# Shaping a minibinder for a bacterial ASCH domain

The target is a bacterial ASCH domain-containing protein. Its binding site spans strands and loops, mixing hydrophobic side chains with charged and polar ones.

Target sequence: MTTKPAVPALPSLDNLDTLRPPGVSTLPGLFRRHPDLPRVALSIRQPWSFFVVHGFKDIENRTWRTHFRGPVLIHAGGTPEPIYIEDEEFISSALGRPYPQDLSEGHAPVGGIVGVAEIVDCVTVSRSPWFGGPFGFVLRNARPLPFVPLKGKRGFFPV

The starting minibinder, 64 residues long: MSDRPEYYIVRYKGEEFIATPIRPAVDENGNLYQEFMRLEGGERRPVYIPFEDPDLDIRPVWRR

Co-folded model of the target and the binder:
């Protein structure tokens, strides 16, 4: 297609080498290089934040509704979520391909900023395979950022 | 993709307006707000509503 696609092509999961963070930074360094980034973050446990920032996962599920809209930094929580076979089956189904068994902390670091996304809606019904509800934050325009070590907080928090 | 809405329709305490863009804002004390760039009369002016105000309703409008 000669026109720019509305949604960037998803990266390959067959070779994870290109899906490592593009570097490590400090928070002031991040904002100096990217002055338009938002100053609010949302913490998401790994591996979910990995799938968010690389554009695979377009829904963040929460038990609470939000009116937040616009860009938000994606923070990977300090404690990864344990992933059991049922979770791998869910992720494989949502991806349309097998869960990447070689996914590591080098690809999916914890305890820091890992990317940015845009919340464009908060829904209670969705056809996304990533939707589990009861509320889904609809995510668009996600991209990875250099890893910035940072303690997270519950909900949306200023950085 | 152009995966962001063209604009948002915002309803707040009986008033309705169009805003684009919407982004978070933080005041000098660390309090969170939602910043709406309200379009009115060919101009945009910021409107700040406290974060997660229960009277707020926001609906995206996607380009055709």
């Amino acid at each position: 297609m000669t026109t720019k696609p509305a949604v960037p092509a998803l990266p390959s999961l067959d070779n994870l080498d290109t899906l490592r963070p593009p570097g490590v930074s400090t928070l002031p360094g991040l904002f100096r290089r990217h002055p338009d980034l938002p100053r609010v973050a949302l913490s998401i446990r790994q591996p979910w934040s990995f799938f968010v920032v690389h554009g695979f996962k377009d829904i963040e599920n929460r038990t609470w509704r939000t009116h937040f809209r616009g860009p938000v930094l994606i923070h990977a929580g300090g404690t990864p979520e344990p992933i059991y076979i049922e979770d791998e089956e869910f992720i494989s189904s949502a991806l349309g391909r097998p869960y990447p068994q070689d996914l590591s902390e080098g690809h999916a670091p914890v305890g820091g900023i890992v990317g940015v996304a845009e919340i464009v809606d908060c829904v209670t019904v969705s056809r996304s395979p990533w939707f589990g509800g009861p509320f889904g934050f609809v995510l668009r325009n996600a991209r990875p950022l250099p890893f910035v070590p940072l303690k997270g907080k519950r909900g949306f928090f200023p950085v | 993709m152009s995966d962001r809405p063209e604009y948002y329709i915002v309803r707040y305490k009986g008033e309705e307006f169009i805003a684009t863009p919407i982004r978070p804002a933080v005041d000098e004390n660390g309090n969170l707000y939602q910043e709406f760039m309200r379009l009115e009369g060919g101009e945009r002016r910021p409107v700040y509503i406290p974060f997660e105000d229960p009277d707020l309703d926001i609906r995206p409008v996607w380009r055709r």

On the target, V40, F68, P71, F156 and P158 offer nonpolar surface beside the T66–R69 loop, and the site extends to E118, V120, D121 and R140. All structures and outcomes here come from computation, and none is an experimental measurement. Each round makes substitutions in the binder and is compared with the reference, the best design so far.

1. What does Y8→R/E52→N do? Binder Y8 lies against target R69, while binder E52 hydrogen-bonds to target T66 and H67. The pair is predicted to destabilize the complex greatly, leaving no reliable pose. An arginine facing R69 could be repelled, and asparagine may be too short for the loop, but the two effects cannot be separated.

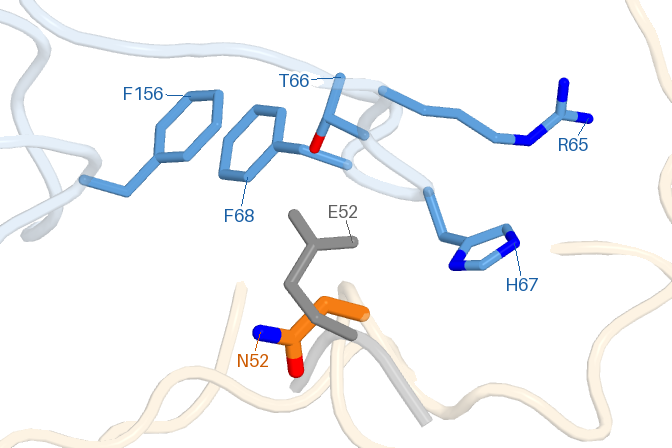
E52→N overlaid on the earlier pose near target T66 and H67, with the old side chain gray, the new one orange and target residues blue. Dashes in these pictures mark polar contacts in a single prediction; the discussion ignores those that don't recur across predictions.

2. How does R4→N/Y8→L fare? Binder R4 forms a salt bridge with target E118, and Y8 rests on target R69. The predicted effect is strongly negative, and the binder's placement becomes uncertain. Both variants lacking Y8 fare poorly, which may reflect the value of an aromatic ring against arginine, though neither changes Y8 alone.

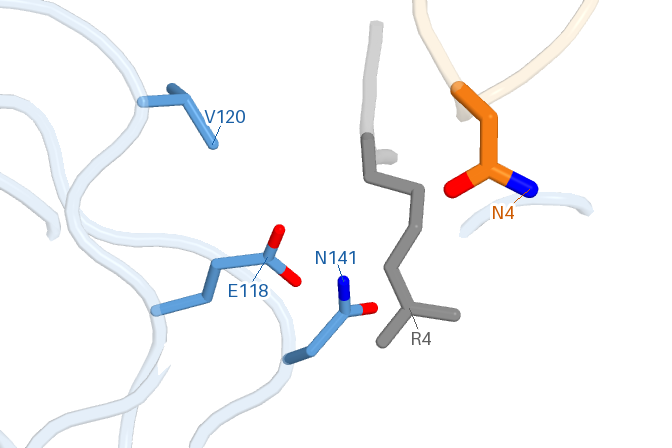
R4→N overlaid on the earlier pose, with target E118, V120 and N141.

3. What happens with P24→E/V26→T? In the binder's second strand, P24 nestles against target V40, F68 and P71, and V26 touches target P158. This variant is predicted to bind far more weakly, with no dependable arrangement of the chains. Both substitutions bring polar groups to nonpolar surface, probably giving up water without finding partners to replace it.

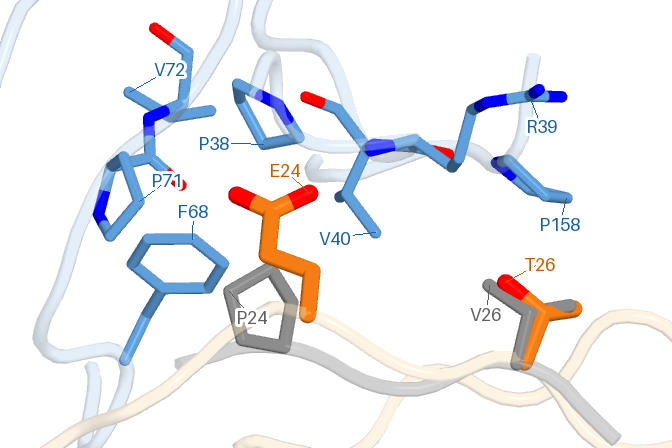
P24→E/V26→T overlaid on the earlier pose, among target V40, F68, P71 and P158.

4. How does the N-terminal loop respond to D3→E/P5→Y? Binder D3 sits against target R140, and P5 against target V120. The modelled interaction gets much weaker, and no convincing pose emerges. Since glutamate keeps the charge, trading a compact, rigid proline for bulky tyrosine is the more obvious suspect, though that is only an inference.

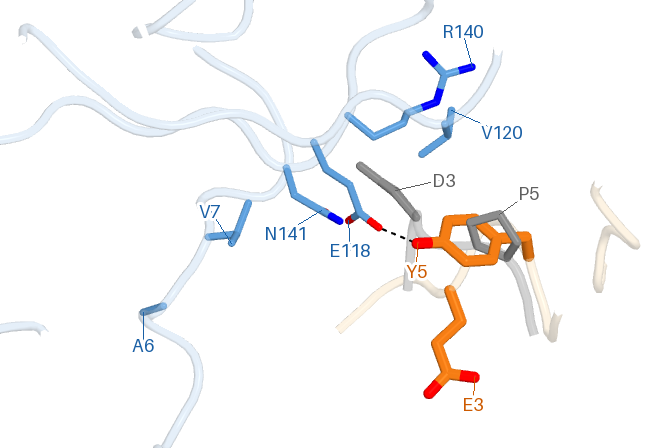
D3→E/P5→Y with target E118, V120, R140 and N141.

5. What comes of M1→W/G30→E? Binder M1 only grazes the target's N-terminal stretch and N141, while G30, in the third strand, brushes target P158. The pair is predicted to stabilize the complex greatly and becomes the reference. W1 finds no lasting partner, but E30 packs against P158. Binder R23 also gains a hydrogen bond to the backbone of target D36, and binder Q34 bonds to the backbone of target H67 and touches F68. A better-seated sheet could explain the gain, though neither substitution can be credited alone.

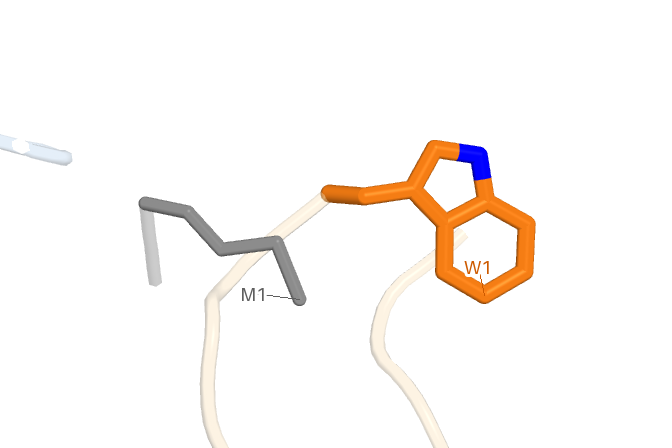
M1→W with the two binders superimposed and no target residue near enough to draw.

6. What difference does E52→Q make? Binder E52 packs against and hydrogen-bonds to target T66 and H67, including the H67 backbone. Despite the similar shape, the swap is predicted to be very damaging. Q52 keeps no stable contact, binder Q34 loses its bond to H67, and binder Y8 leaves target V120. The loop seems to prefer a charged carboxylate, a stronger hydrogen-bond acceptor than an amide.

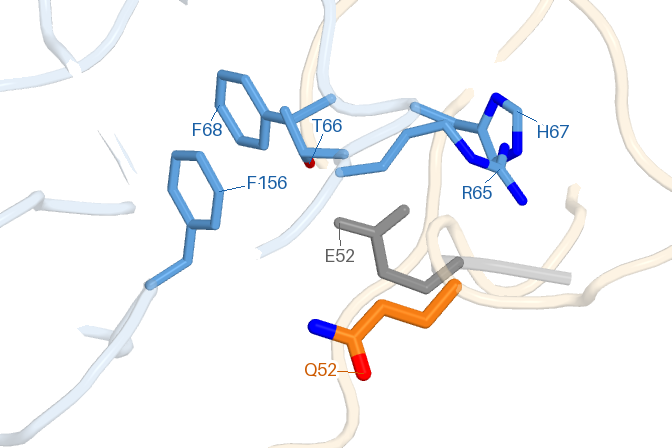
E52→Q beside target T66, H67 and F68.

7. Where does R23→H/P60→R lead? Binder R23 bonds to the backbone of target D36 and touches P71, while P60, in the fifth strand, rests on target D121. The design is predicted to bind much more weakly. H23 keeps the D36 bond and packs on P38 instead. R60 reaches target V120 and D121 but brings positive charge close to R140. Repulsion may unsettle this region: binder R4 loses its salt bridge, and binder P5 and W62 leave V120, although binder E6 now touches it.

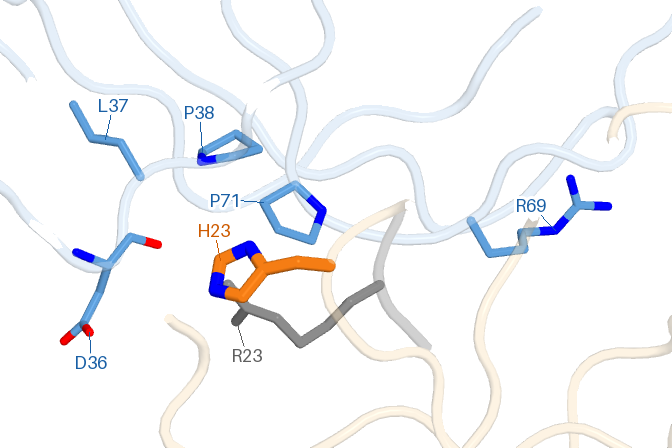
R23→H near target D36, P38 and P71.

8. What is the effect of P5→A/E52→A? Binder P5 covers target V120, and E52 bonds to target T66 and H67. The predicted effect is heavily negative, with no trustworthy pose. Alanine cannot make glutamate's side-chain hydrogen bonds, so the loss of E52 could be enough, as round 6 suggests. The share due to P5 is unknown.

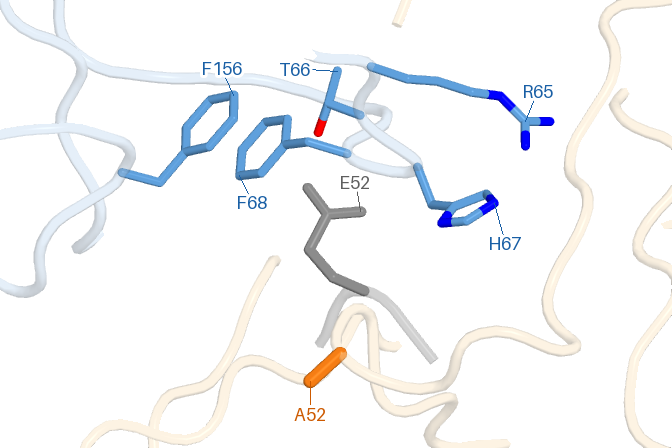
E52→A overlaid on the earlier pose, beside target T66 and H67.

9. How does P60→L play out? Binder P60 packs against target D121. This single substitution is predicted to destabilize the complex severely, and the binder has no well-defined position. Leucine carries no charge, so repulsion cannot be a general explanation at this position. Proline's small size or backbone constraint may be what both leucine and arginine lack.

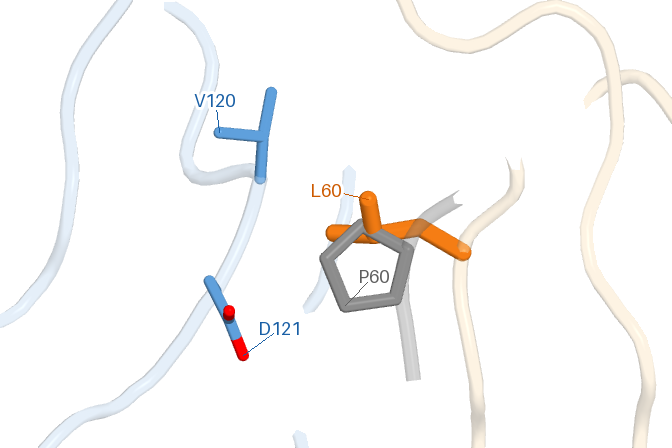
P60→L with target V120 and D121.

10. What follows from Q34→F/W62→R? Binder Q34 bonds to the backbone of target H67 and touches F68, while W62 lies across target V120 and R140. The modelled interaction becomes far weaker, and the docking is unreliable. Phenylalanine cannot supply the side-chain hydrogen bond, and arginine would put like charge near R140. Either could be responsible.

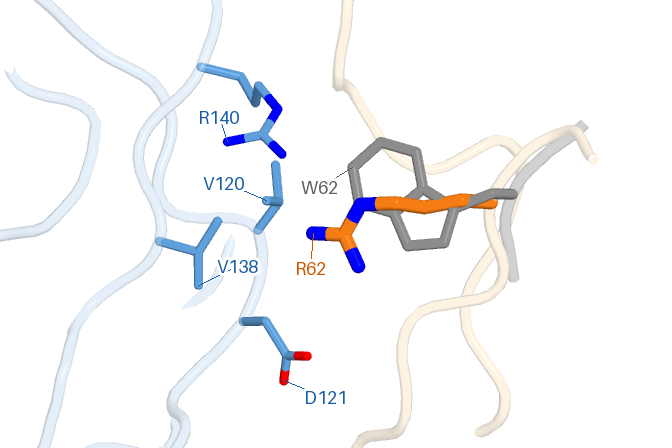
W62→R overlaid on the earlier pose, near target V120, D121 and R140.

11. What about D3→E/R23→Q? In this reference, binder D3 touches target V7, and R23 engages target P71 and the D36 backbone. The combination is predicted to be highly damaging. E3 shifts to target P8, while Q23 only skims target R69 and P71. Binder Y8 also loses V120, and Q34 its bond to H67. Losing the D36 anchor is a plausible cause, but D3→E may contribute.

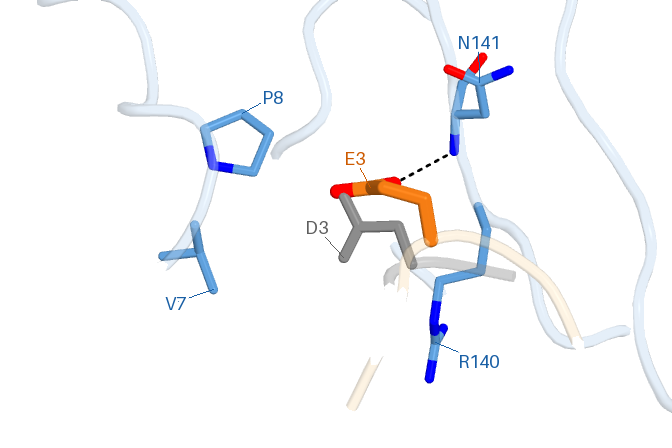
D3→E with target V7, P8, R140 and N141.

12. What does P24→E do on its own? Binder P24 now contacts target P38 as well as V40, F68 and P71. The variant is predicted to bind far more weakly, and no credible pose remains. This isolates one substitution from round 3 and suggests that the hydrophobic patch cannot accommodate a carboxylate, although proline's shape may matter too.

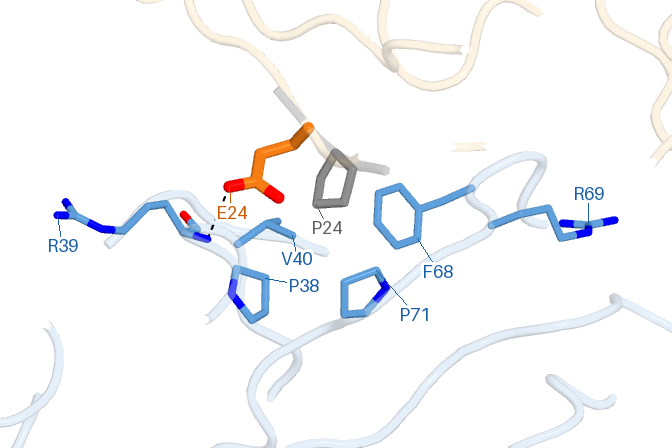
P24→E among target P38, V40, F68 and P71.

13. How does the complex respond to R4→S/Q34→N? Binder R4 pairs with target E118, and Q34 meets target F68 and the H67 backbone. The predicted effect is clearly positive, and both substitutions enter the reference. S4 hydrogen-bonds to target E118 and N141, while N34 bonds to the backbones of target H67 and R69. Binder E52 gives up a hydrogen bond and packing with H67. The shorter polar side chains may fit their partners better, though their separate contributions are unknown. The R4 salt bridge appears replaceable.

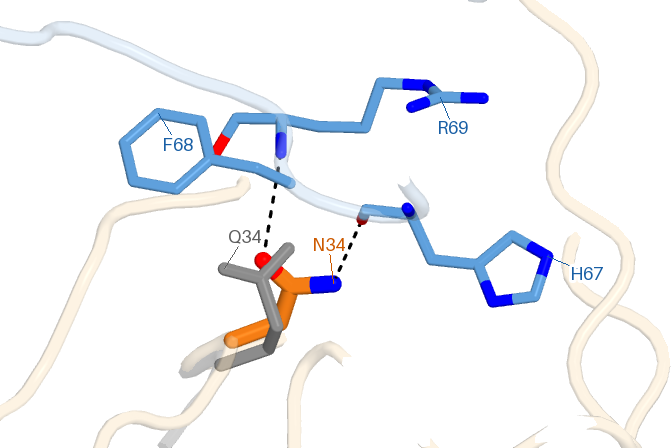
Q34→N beside target H67, F68 and R69.

14. What changes with D3→N? Binder D3 now forms a salt bridge with target R140, and its backbone bonds to target N141. The substitution is predicted to be tolerated, with essentially no change, so the reference keeps D3. N3 still packs on R140 but loses both polar links, and binder L56 loses its backbone bond to target H67. The salt bridge may add little, as is common near solvent.

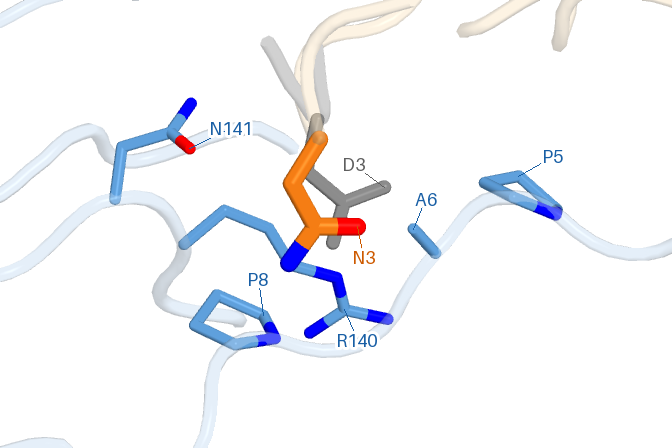
D3→N near target R140 and N141.

15. What results from D53→E/L56→N? Both binder loop residues bond through their backbones to target H67, and L56 also packs against it. The modelled interaction weakens sharply. E53 keeps its bond, but N56 scarcely reaches H67. Binder I22, R23 and P24 lose contacts with target R69, D36 and P71, respectively, despite new packing on R69 and F68 elsewhere. Removing leucine's nonpolar support may let the binder shift.

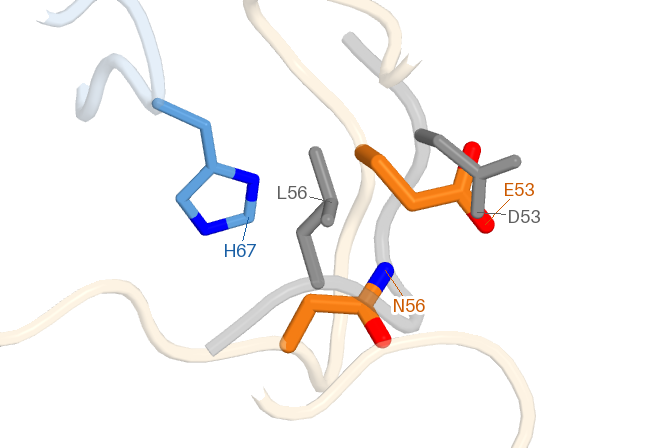
D53→E/L56→N around target H67.

16. How does F51→Y/L56→F turn out? Binder F51 sits against target F68 and F156, and L56 against target H67. The pair is predicted to destabilize the complex substantially. Both new residues keep those contacts, and binder N34 gains packing on F68. However, N34 loses its H67 bond, R23 its D36 bond, and P24 its contact with target P38. The added bulk may nudge the sheet out of place.

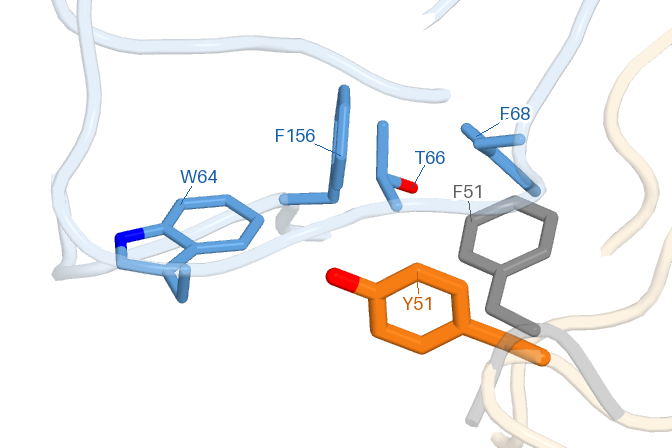
F51→Y with target W64, T66, F68 and F156.

17. What does P50→S bring? Binder P50 lies in a loop and has no persistent contact with the target. The substitution is predicted to be clearly advantageous and is carried forward. S50 makes no lasting contact either, so direct interactions do not explain the gain. A more flexible backbone might help neighbouring F51 settle, but that is speculation.

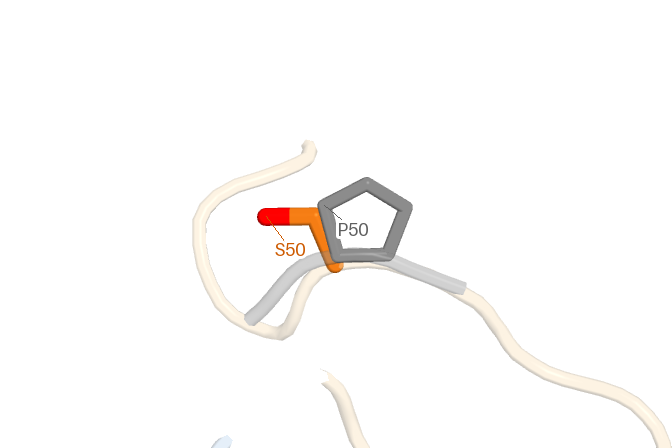
P50→S, with no target residue close enough to show.

The best design overall carries M1→W/R4→S/G30→E/Q34→N/P50→S. It has a confidently modelled interface and is predicted to bind far more tightly than the starting design.

Final sequence: WSDSPEYYIVRYKGEEFIATPIRPAVDENENLYNEFMRLEGGERRPVYISFEDPDLDIRPVWRR

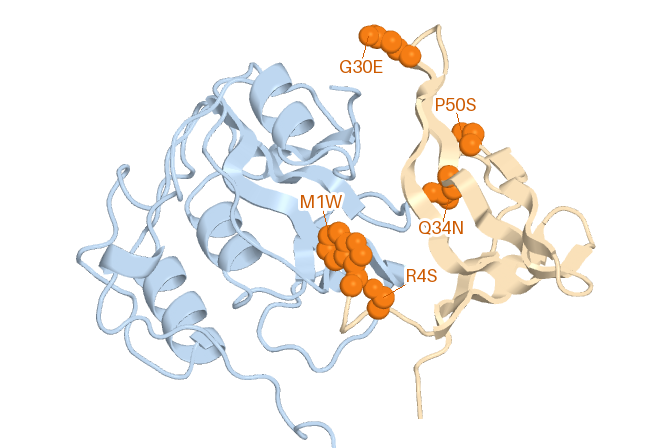
The whole final complex, with the target pale blue, the binder pale orange and side chains that differ from the start as orange spheres.

For this target, the predictions favor nonpolar cover over V40, F68, P71, F156 and P158, supplied by binder P24, V26, L32 and F51. Binder Y8, I22, L56 and I58 add packing around target H67 and R69, while P5, P60 and W62 cover target V120 and D121. The prolines at 24 and 60 have the most direct support, since replacing either alone is predicted to be very damaging.

Among polar contacts, the predictions favor short hydrogen-bonding side chains at binder positions 4 and 34, at least together, and an R23 that reaches the backbone of target D36. They also favor glutamate at 52, although it is not a steady contact in the final model, and serine at 50. Position 3 accepts aspartate or asparagine. They argue against a carboxylate on the hydrophobic patch and, less firmly because those substitutions come in pairs, against positive charge near target R69 or R140, a polar residue at binder position 56, and extra bulk at 51 and 56.